# Substitutions in a nanobody against flavin reductase

The target is a flavin reductase from Actinomycetes: MSAGERDLAGVRADTFRSALRRHASGVVIVTGGAPDAPVGFTATSFTSVSLEPPLVSFCVRTGSASWAGLRRHRHFGINILAAGQEDLAHRFAQRGAARFATPTEWHRGDLGLPFLAGDIARLTCRRRQVRRLGDHLHVVGLVVGTELGGDDSPLVRHMGRFHGLAAQPHSAAGVD

The starting nanobody, numbered sequentially along its chain: EVQLVESGGGLVQAGGSLRLSCVASGIILGLSINAWYRQPPGNERDWVATILEDELFYADSVKGRFTVSRDNAKNTLYLQMNSLEPEDTATYYCWDNRNKIWGQGTLVTVSS

Here is the predicted structure of the unmutated complex.
């Protein structure tokens, strides 16, 4: 038996959630699956990981049915949502929804992946790595294709609600 | 100079075959997505086929009839088109996603 040390538990879940709601997140929908059985789900954990190689990531709950539909395939799509696509984000977050049925507008992309209409950017990804981190899986993808959509402002999640960008931008030159 | 040049288009009767070629200069094919697209007269550009490494992907409308391939030594992308139908009439374009470069296109006309 190890003596004298205790594992840190960290903050309580409610405290953690309260703090994280203050962090604004872009909204994406992850898409993929078999050609005759497309799947997709809303994610707010999407981020850029690396420039060279071009890596992105997202997290998904362990035991997710949506992940079960993706995990058997080497490739997945990322749909970066525009402001005004709140209903689409909700539809792809609802359990049991017929996500790819009317009125959802979608098409097949480069690898035959399902992509949603009206987004501001699309990424075609090859799954690179999957790791369990607590109660989630961390999924890393290599970006093998990109397509830009419209110039609309992004859909943002903040304080449990969806937003677009409100004010005129300030220059970010020199911040990189 | 960086370019993609398609060739092999032409007039063919329904049921016939054509092989399209796309020769790349100034870039290397096969480092990411390479694909064929087509633009039917008066319509938008549609995805046809993709090669990524050794994996091949096809639009439903061409599965079983078209075959995409790449010859790395010749830096050339191919599209073998069999059992051609009048609905296959289009300008065919080569695409390199890594460098965001389109070819100039080659016209395929399928007569009934």

All structures and binding changes here are computational predictions, not experimental observations.

## 1. K100R

Binder K100, in CDR3, hydrogen-bonds to the backbone and side chain of target T146. In the K100R mutant, the predicted interaction is greatly strengthened, and it replaces the starting design as the reference.

R100 gives up the backbone bond, keeps the other, and rests against target L148. Elsewhere, binder W47 reaches target R108, and binder T50 bonds to the backbone of target L111. Arginine's broad, flat end probably suits a site offering both polar and nonpolar partners.

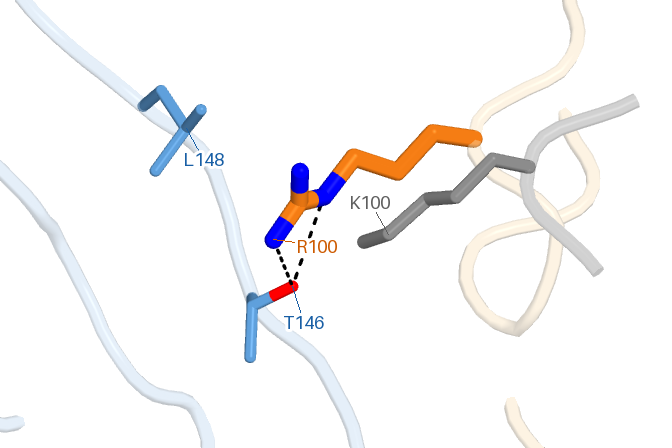
K100R beside target T146 and L148, with the old side chain gray, the new one orange and target residues blue. Each close-up shows one of several predicted models, with close polar atoms joined by dashes; a bond that most other predictions lack is treated as absent in the text.

## 2. E55D

Binder E55, in CDR2, forms salt bridges with target R74 and R126 and lies against R74. Evaluated in the model, E55D hurts binding badly.

D55 keeps both bridges but loses the packing, while binder Y37 and W47 lose contacts with target R108, G109 and D110. The shorter acid may pull the binder out of position to reach its partners.

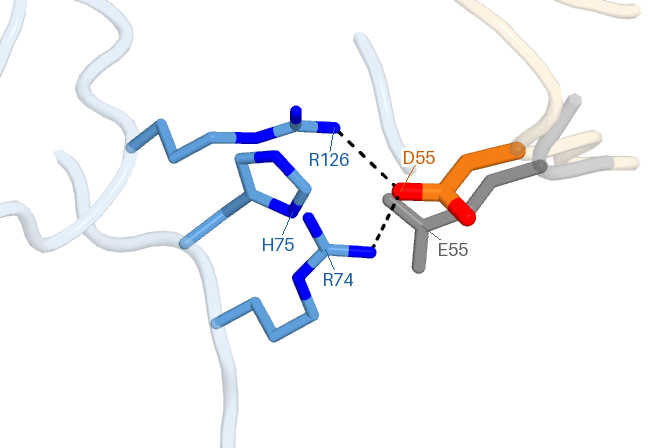
E55D with target R74, H75 and R126.

## 3. L52H

Binder L52, in CDR2, leans on target H75. L52H is worth a look, because it impairs predicted binding.

H52 touches target V144 instead. A flat, polar ring probably fits this spot less well than leucine does.

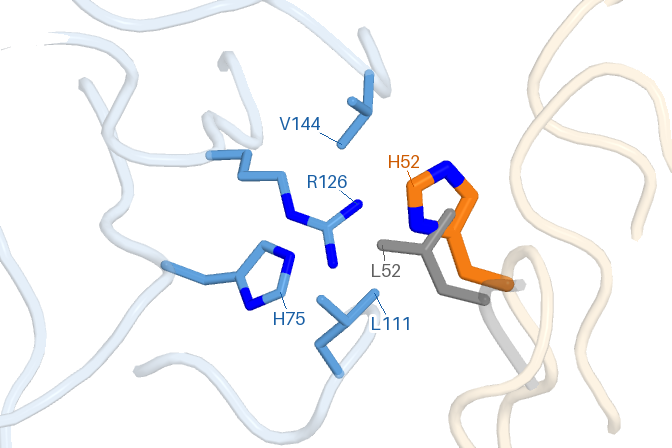
L52H among target H75, L111, R126 and V144.

## 4. I28G

Binder I28, in CDR1, has no lasting contact with the target. I28G yields a binder expected to grip more firmly than the reference, and the substitution is carried forward.

G28 makes no lasting contact either, so contacts do not explain the gain. Glycine may let the loop adopt a more favorable shape.

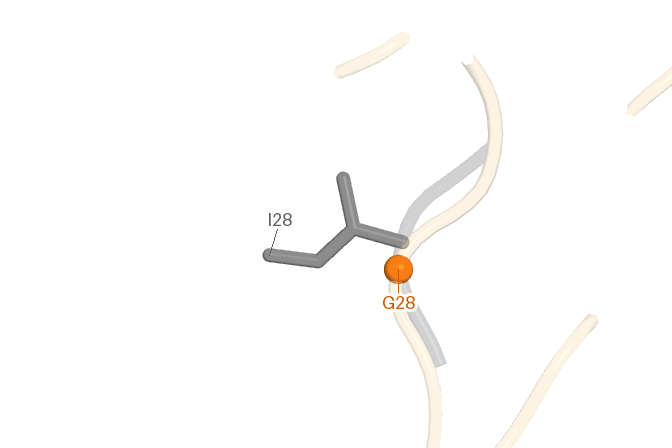
I28G, with no target residue near enough to draw.

## 5. S32Q

Binder S32, in CDR1, hydrogen-bonds to the backbone of target V144. In this model, S32Q appears to leave the nanobody much worse at binding.

The mutant cannot be placed reliably on the target. Glutamine can form hydrogen bonds too, but may be too long for so close an approach.

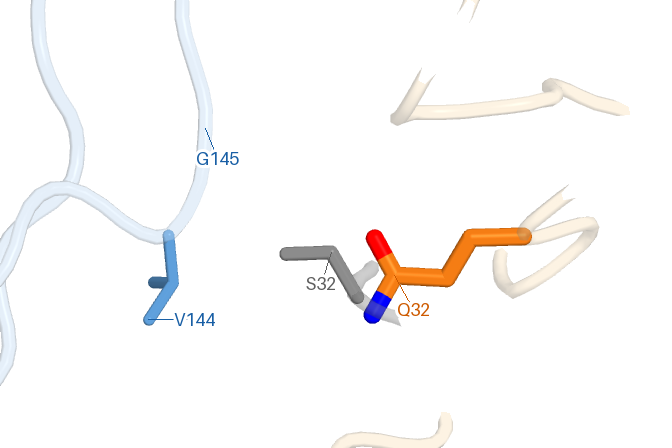
S32Q overlaid on the reference pose, near target V144 and G145.

## 6. S32P

S32P replaces the same serine, which bonds to target V144, with proline. Predicted binding is far worse than that of the reference.

Again, no dependable complex emerges. Proline lacks the hydroxyl and restricts the backbone, so both substitutions suggest a need for a small, adaptable residue.

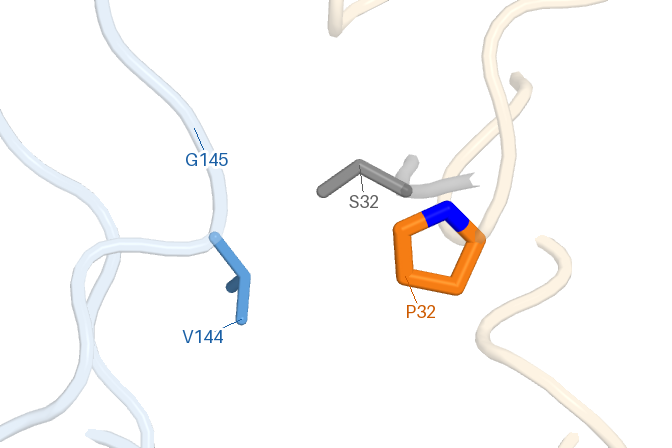
S32P overlaid on the reference pose, near target V144 and G145.

## 7. A35Y

Binder A35, in CDR1, only grazes target D110. In the A35Y mutant, the modelled interaction is severely weakened.

Its bound arrangement is uncertain, but tyrosine probably overfills the space. A light contact need not mean there is room to grow.

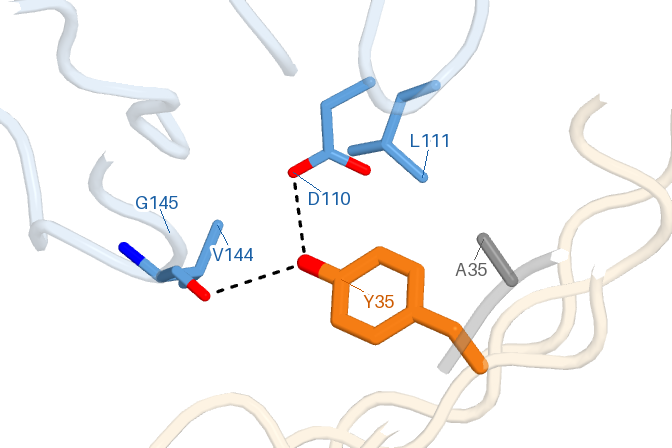
A35Y with target D110, L111, V144 and G145.

## 8. L52I

In the current reference, binder L52 sits against target H75 and L111. When L52I is evaluated, computed binding suffers greatly.

No trustworthy pose results. Isoleucine is similarly hydrophobic but branches nearer the backbone. Together with L52H, this suggests that leucine's particular shape matters.

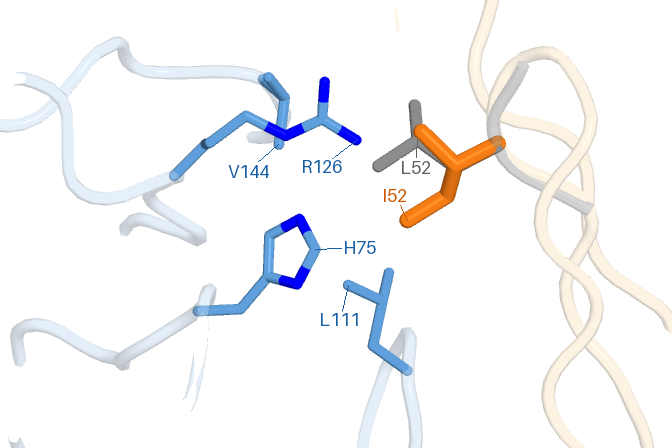
L52I overlaid on the reference pose, among target H75, L111, R126 and V144.

## 9. T50L

Binder T50, in CDR2, touches target L111 and hydrogen-bonds to its backbone. T50L deserves attention, because it sharply impairs predicted binding.

The model finds no convincing placement. Leucine removes the hydroxyl and adds bulk, and either change could spoil the fit.

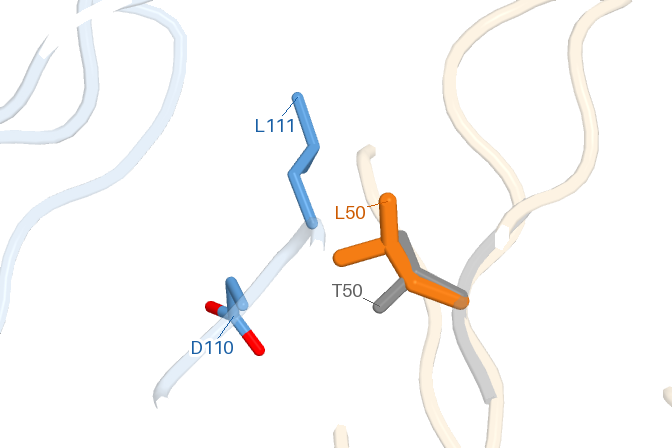
T50L overlaid on the reference pose, beside target D110 and L111.

## 10. R100Q

Binder R100 rests against target L148. R100Q yields a binder predicted to hold the target less firmly than the reference does.

Q100 bonds to the backbone and side chain of target T146, as lysine did, but misses L148. That packing, perhaps helped by the positive charge, seems worth more than these hydrogen bonds.

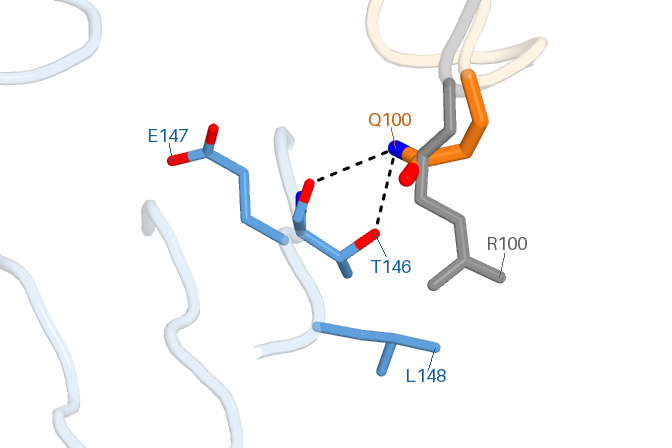
R100Q with target T146, E147 and L148.

## 11. L31D

Binder L31, in CDR1, has no consistent partner on the target. In this model, L31D appears to leave the nanobody better at binding, and this mutant becomes the reference.

D31 finds no consistent partner either, and binder S32 loses its bond to target V144, so the contacts leave the gain unexplained. Aspartate may simply suit the loop better. The S32 bond itself appears dispensable.

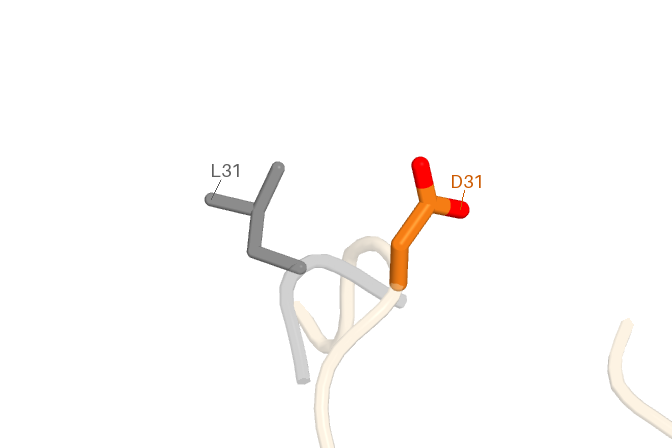
L31D, with no target residue near enough to draw.

## 12. F57H

Binder F57, in CDR2, lies against target L111. After F57H, computed binding is worse than that of the reference.

H57 still touches target L111, but binder I33 no longer does. The smaller, more polar ring probably loosens the hydrophobic cluster around that leucine.

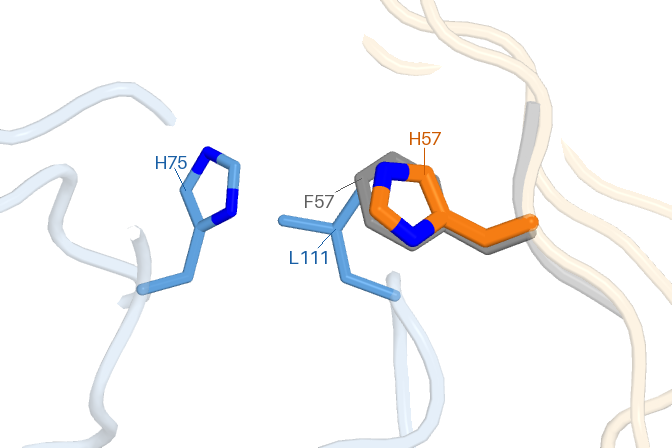
F57H with target H75 and L111.

## 13. T50I

Binder T50 still both touches target L111 and bonds to its backbone. In the T50I mutant, the predicted interaction is much weaker.

The pose is unresolved. Isoleucine keeps threonine's branching, so branching alone seems insufficient, which points to the hydroxyl or the small size.

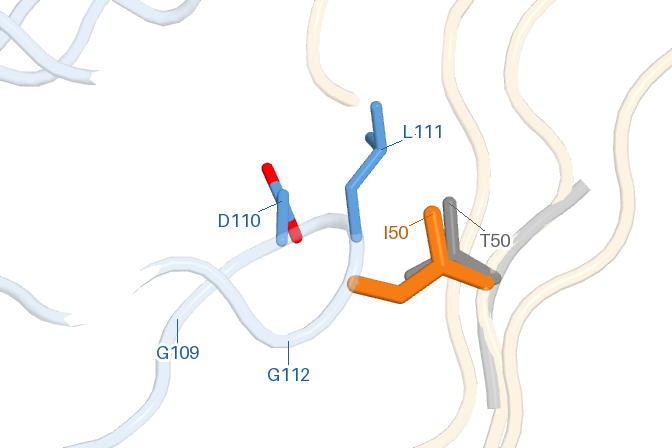
T50I overlaid on the reference pose, beside target G109 through G112.

## 14. T50M

T50M puts a flexible chain in place of the same threonine beside target L111. On evaluation, it heavily damages modelled binding.

No reliable complex is found, so flexibility offers no apparent rescue. Leucine, isoleucine and methionine are all larger than threonine and lack its hydroxyl, leaving those two explanations inseparable.

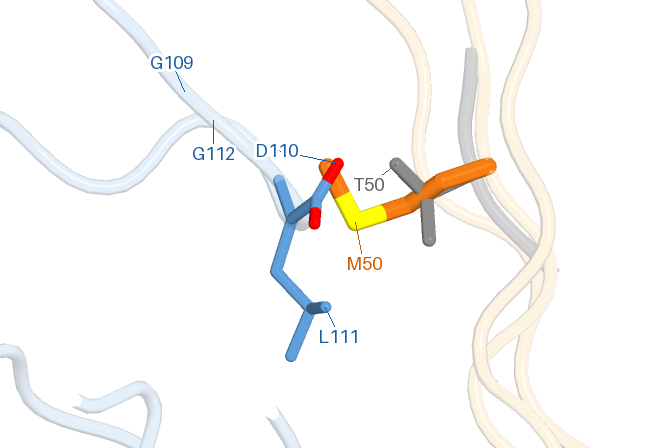
T50M overlaid on the reference pose, beside target G109 through G112.

## 15. E53S

Binder E53, in CDR2, forms a salt bridge with target R126. E53S merits a look, because it leaves predicted binding about where it was. The reference keeps E53.

S53 has no persistent target contact. The lost bridge may matter little because binder E55 also pairs with target R126.

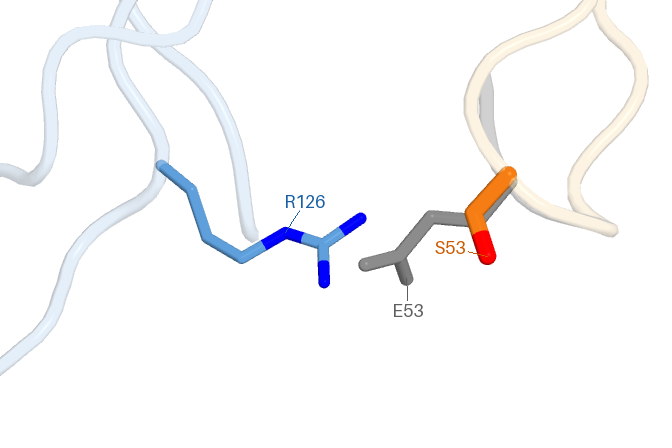
E53S beside target R126.

## 16. E55W

Binder E55 pairs with target R74 and R126. E55W yields a binder expected to grip far less firmly than the reference.

Its position on the target is uncertain. Tryptophan is neutral and bulky, so it probably crowds two arginines whose charge it cannot balance. With E55D, this suggests that both charge and reach count.

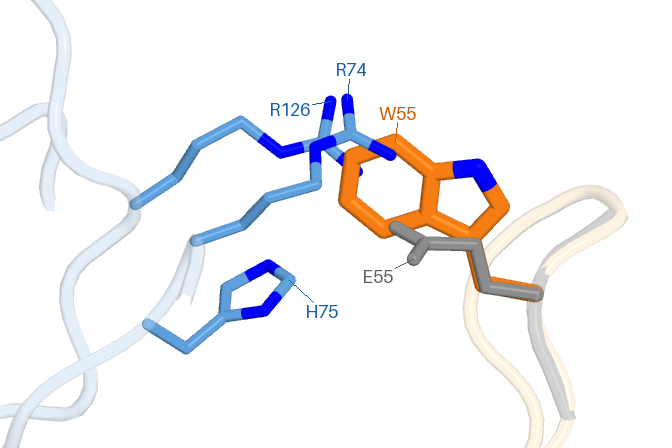
E55W overlaid on the reference pose, near target R74, H75 and R126.

## 17. R100D

Binder R100 hydrogen-bonds to target T146 and lies against L148. In this model, R100D appears to make the nanobody a far poorer binder.

No credible pose is obtained. Aspartate is probably too short to reach target L148, and nearby target E147 may repel it.

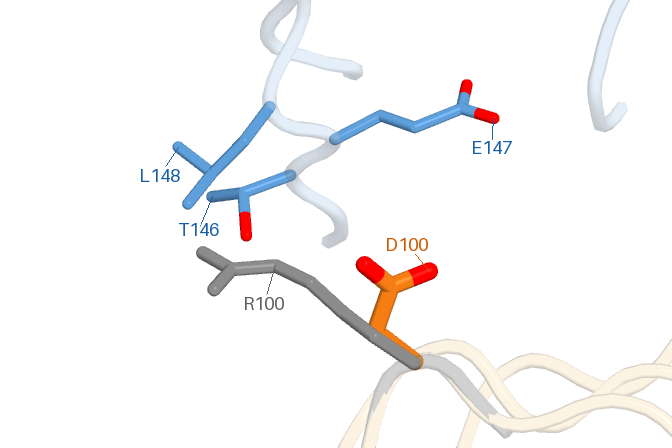
R100D overlaid on the reference pose, beside target T146, E147 and L148.

## What this target wants from a binder

The design with the best predicted binding carries I28G, L31D and K100R, and far outperforms the start in the model: EVQLVESGGGLVQAGGSLRLSCVASGIGLGDSINAWYRQPPGNERDWVATILEDELFYADSVKGRFTVSRDNAKNTLYLQMNSLEPEDTATYYCWDNRNRIWGQGTLVTVSS

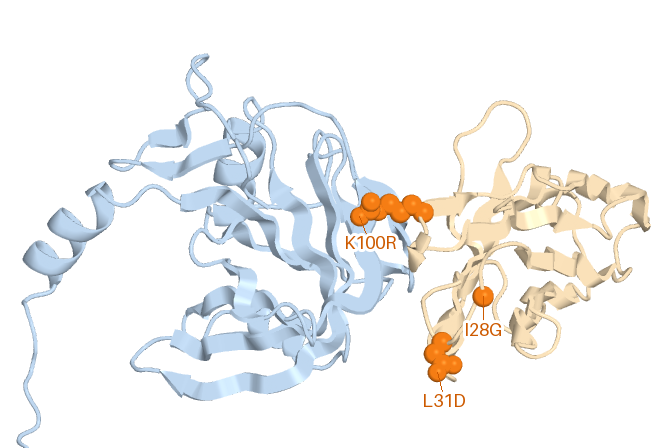
The final complex, with the target pale blue, the binder pale orange and side chains that differ from the start as orange spheres.

The predictions favor a close fit around target D110 and L111. Binder I33, W47, T50 and F57 surround the leucine, while binder Y37, W95 and N97 hydrogen-bond to the aspartate. Of these, only positions 50 and 57 are tested: the first prefers compact threonine to larger hydrophobic residues, and the second prefers phenylalanine to histidine. Nearby, binder position 52 does best with leucine.

On the flanks, the model favors glutamate at binder position 55, to meet target R74 and R126, and arginine at 100, to span target T146 and L148. The acid at binder position 53 appears optional. Glycine at 28 and aspartate at 31 help predicted binding without steady target contacts.

The predictions argue against tyrosine's bulk at binder position 35, glutamine or proline at 32, tryptophan at 55, and shorter neutral or acidic residues at 100. Even the conservative E55D and L52I carry large predicted costs, so side-chain shape needs as much care as charge or hydrophobicity.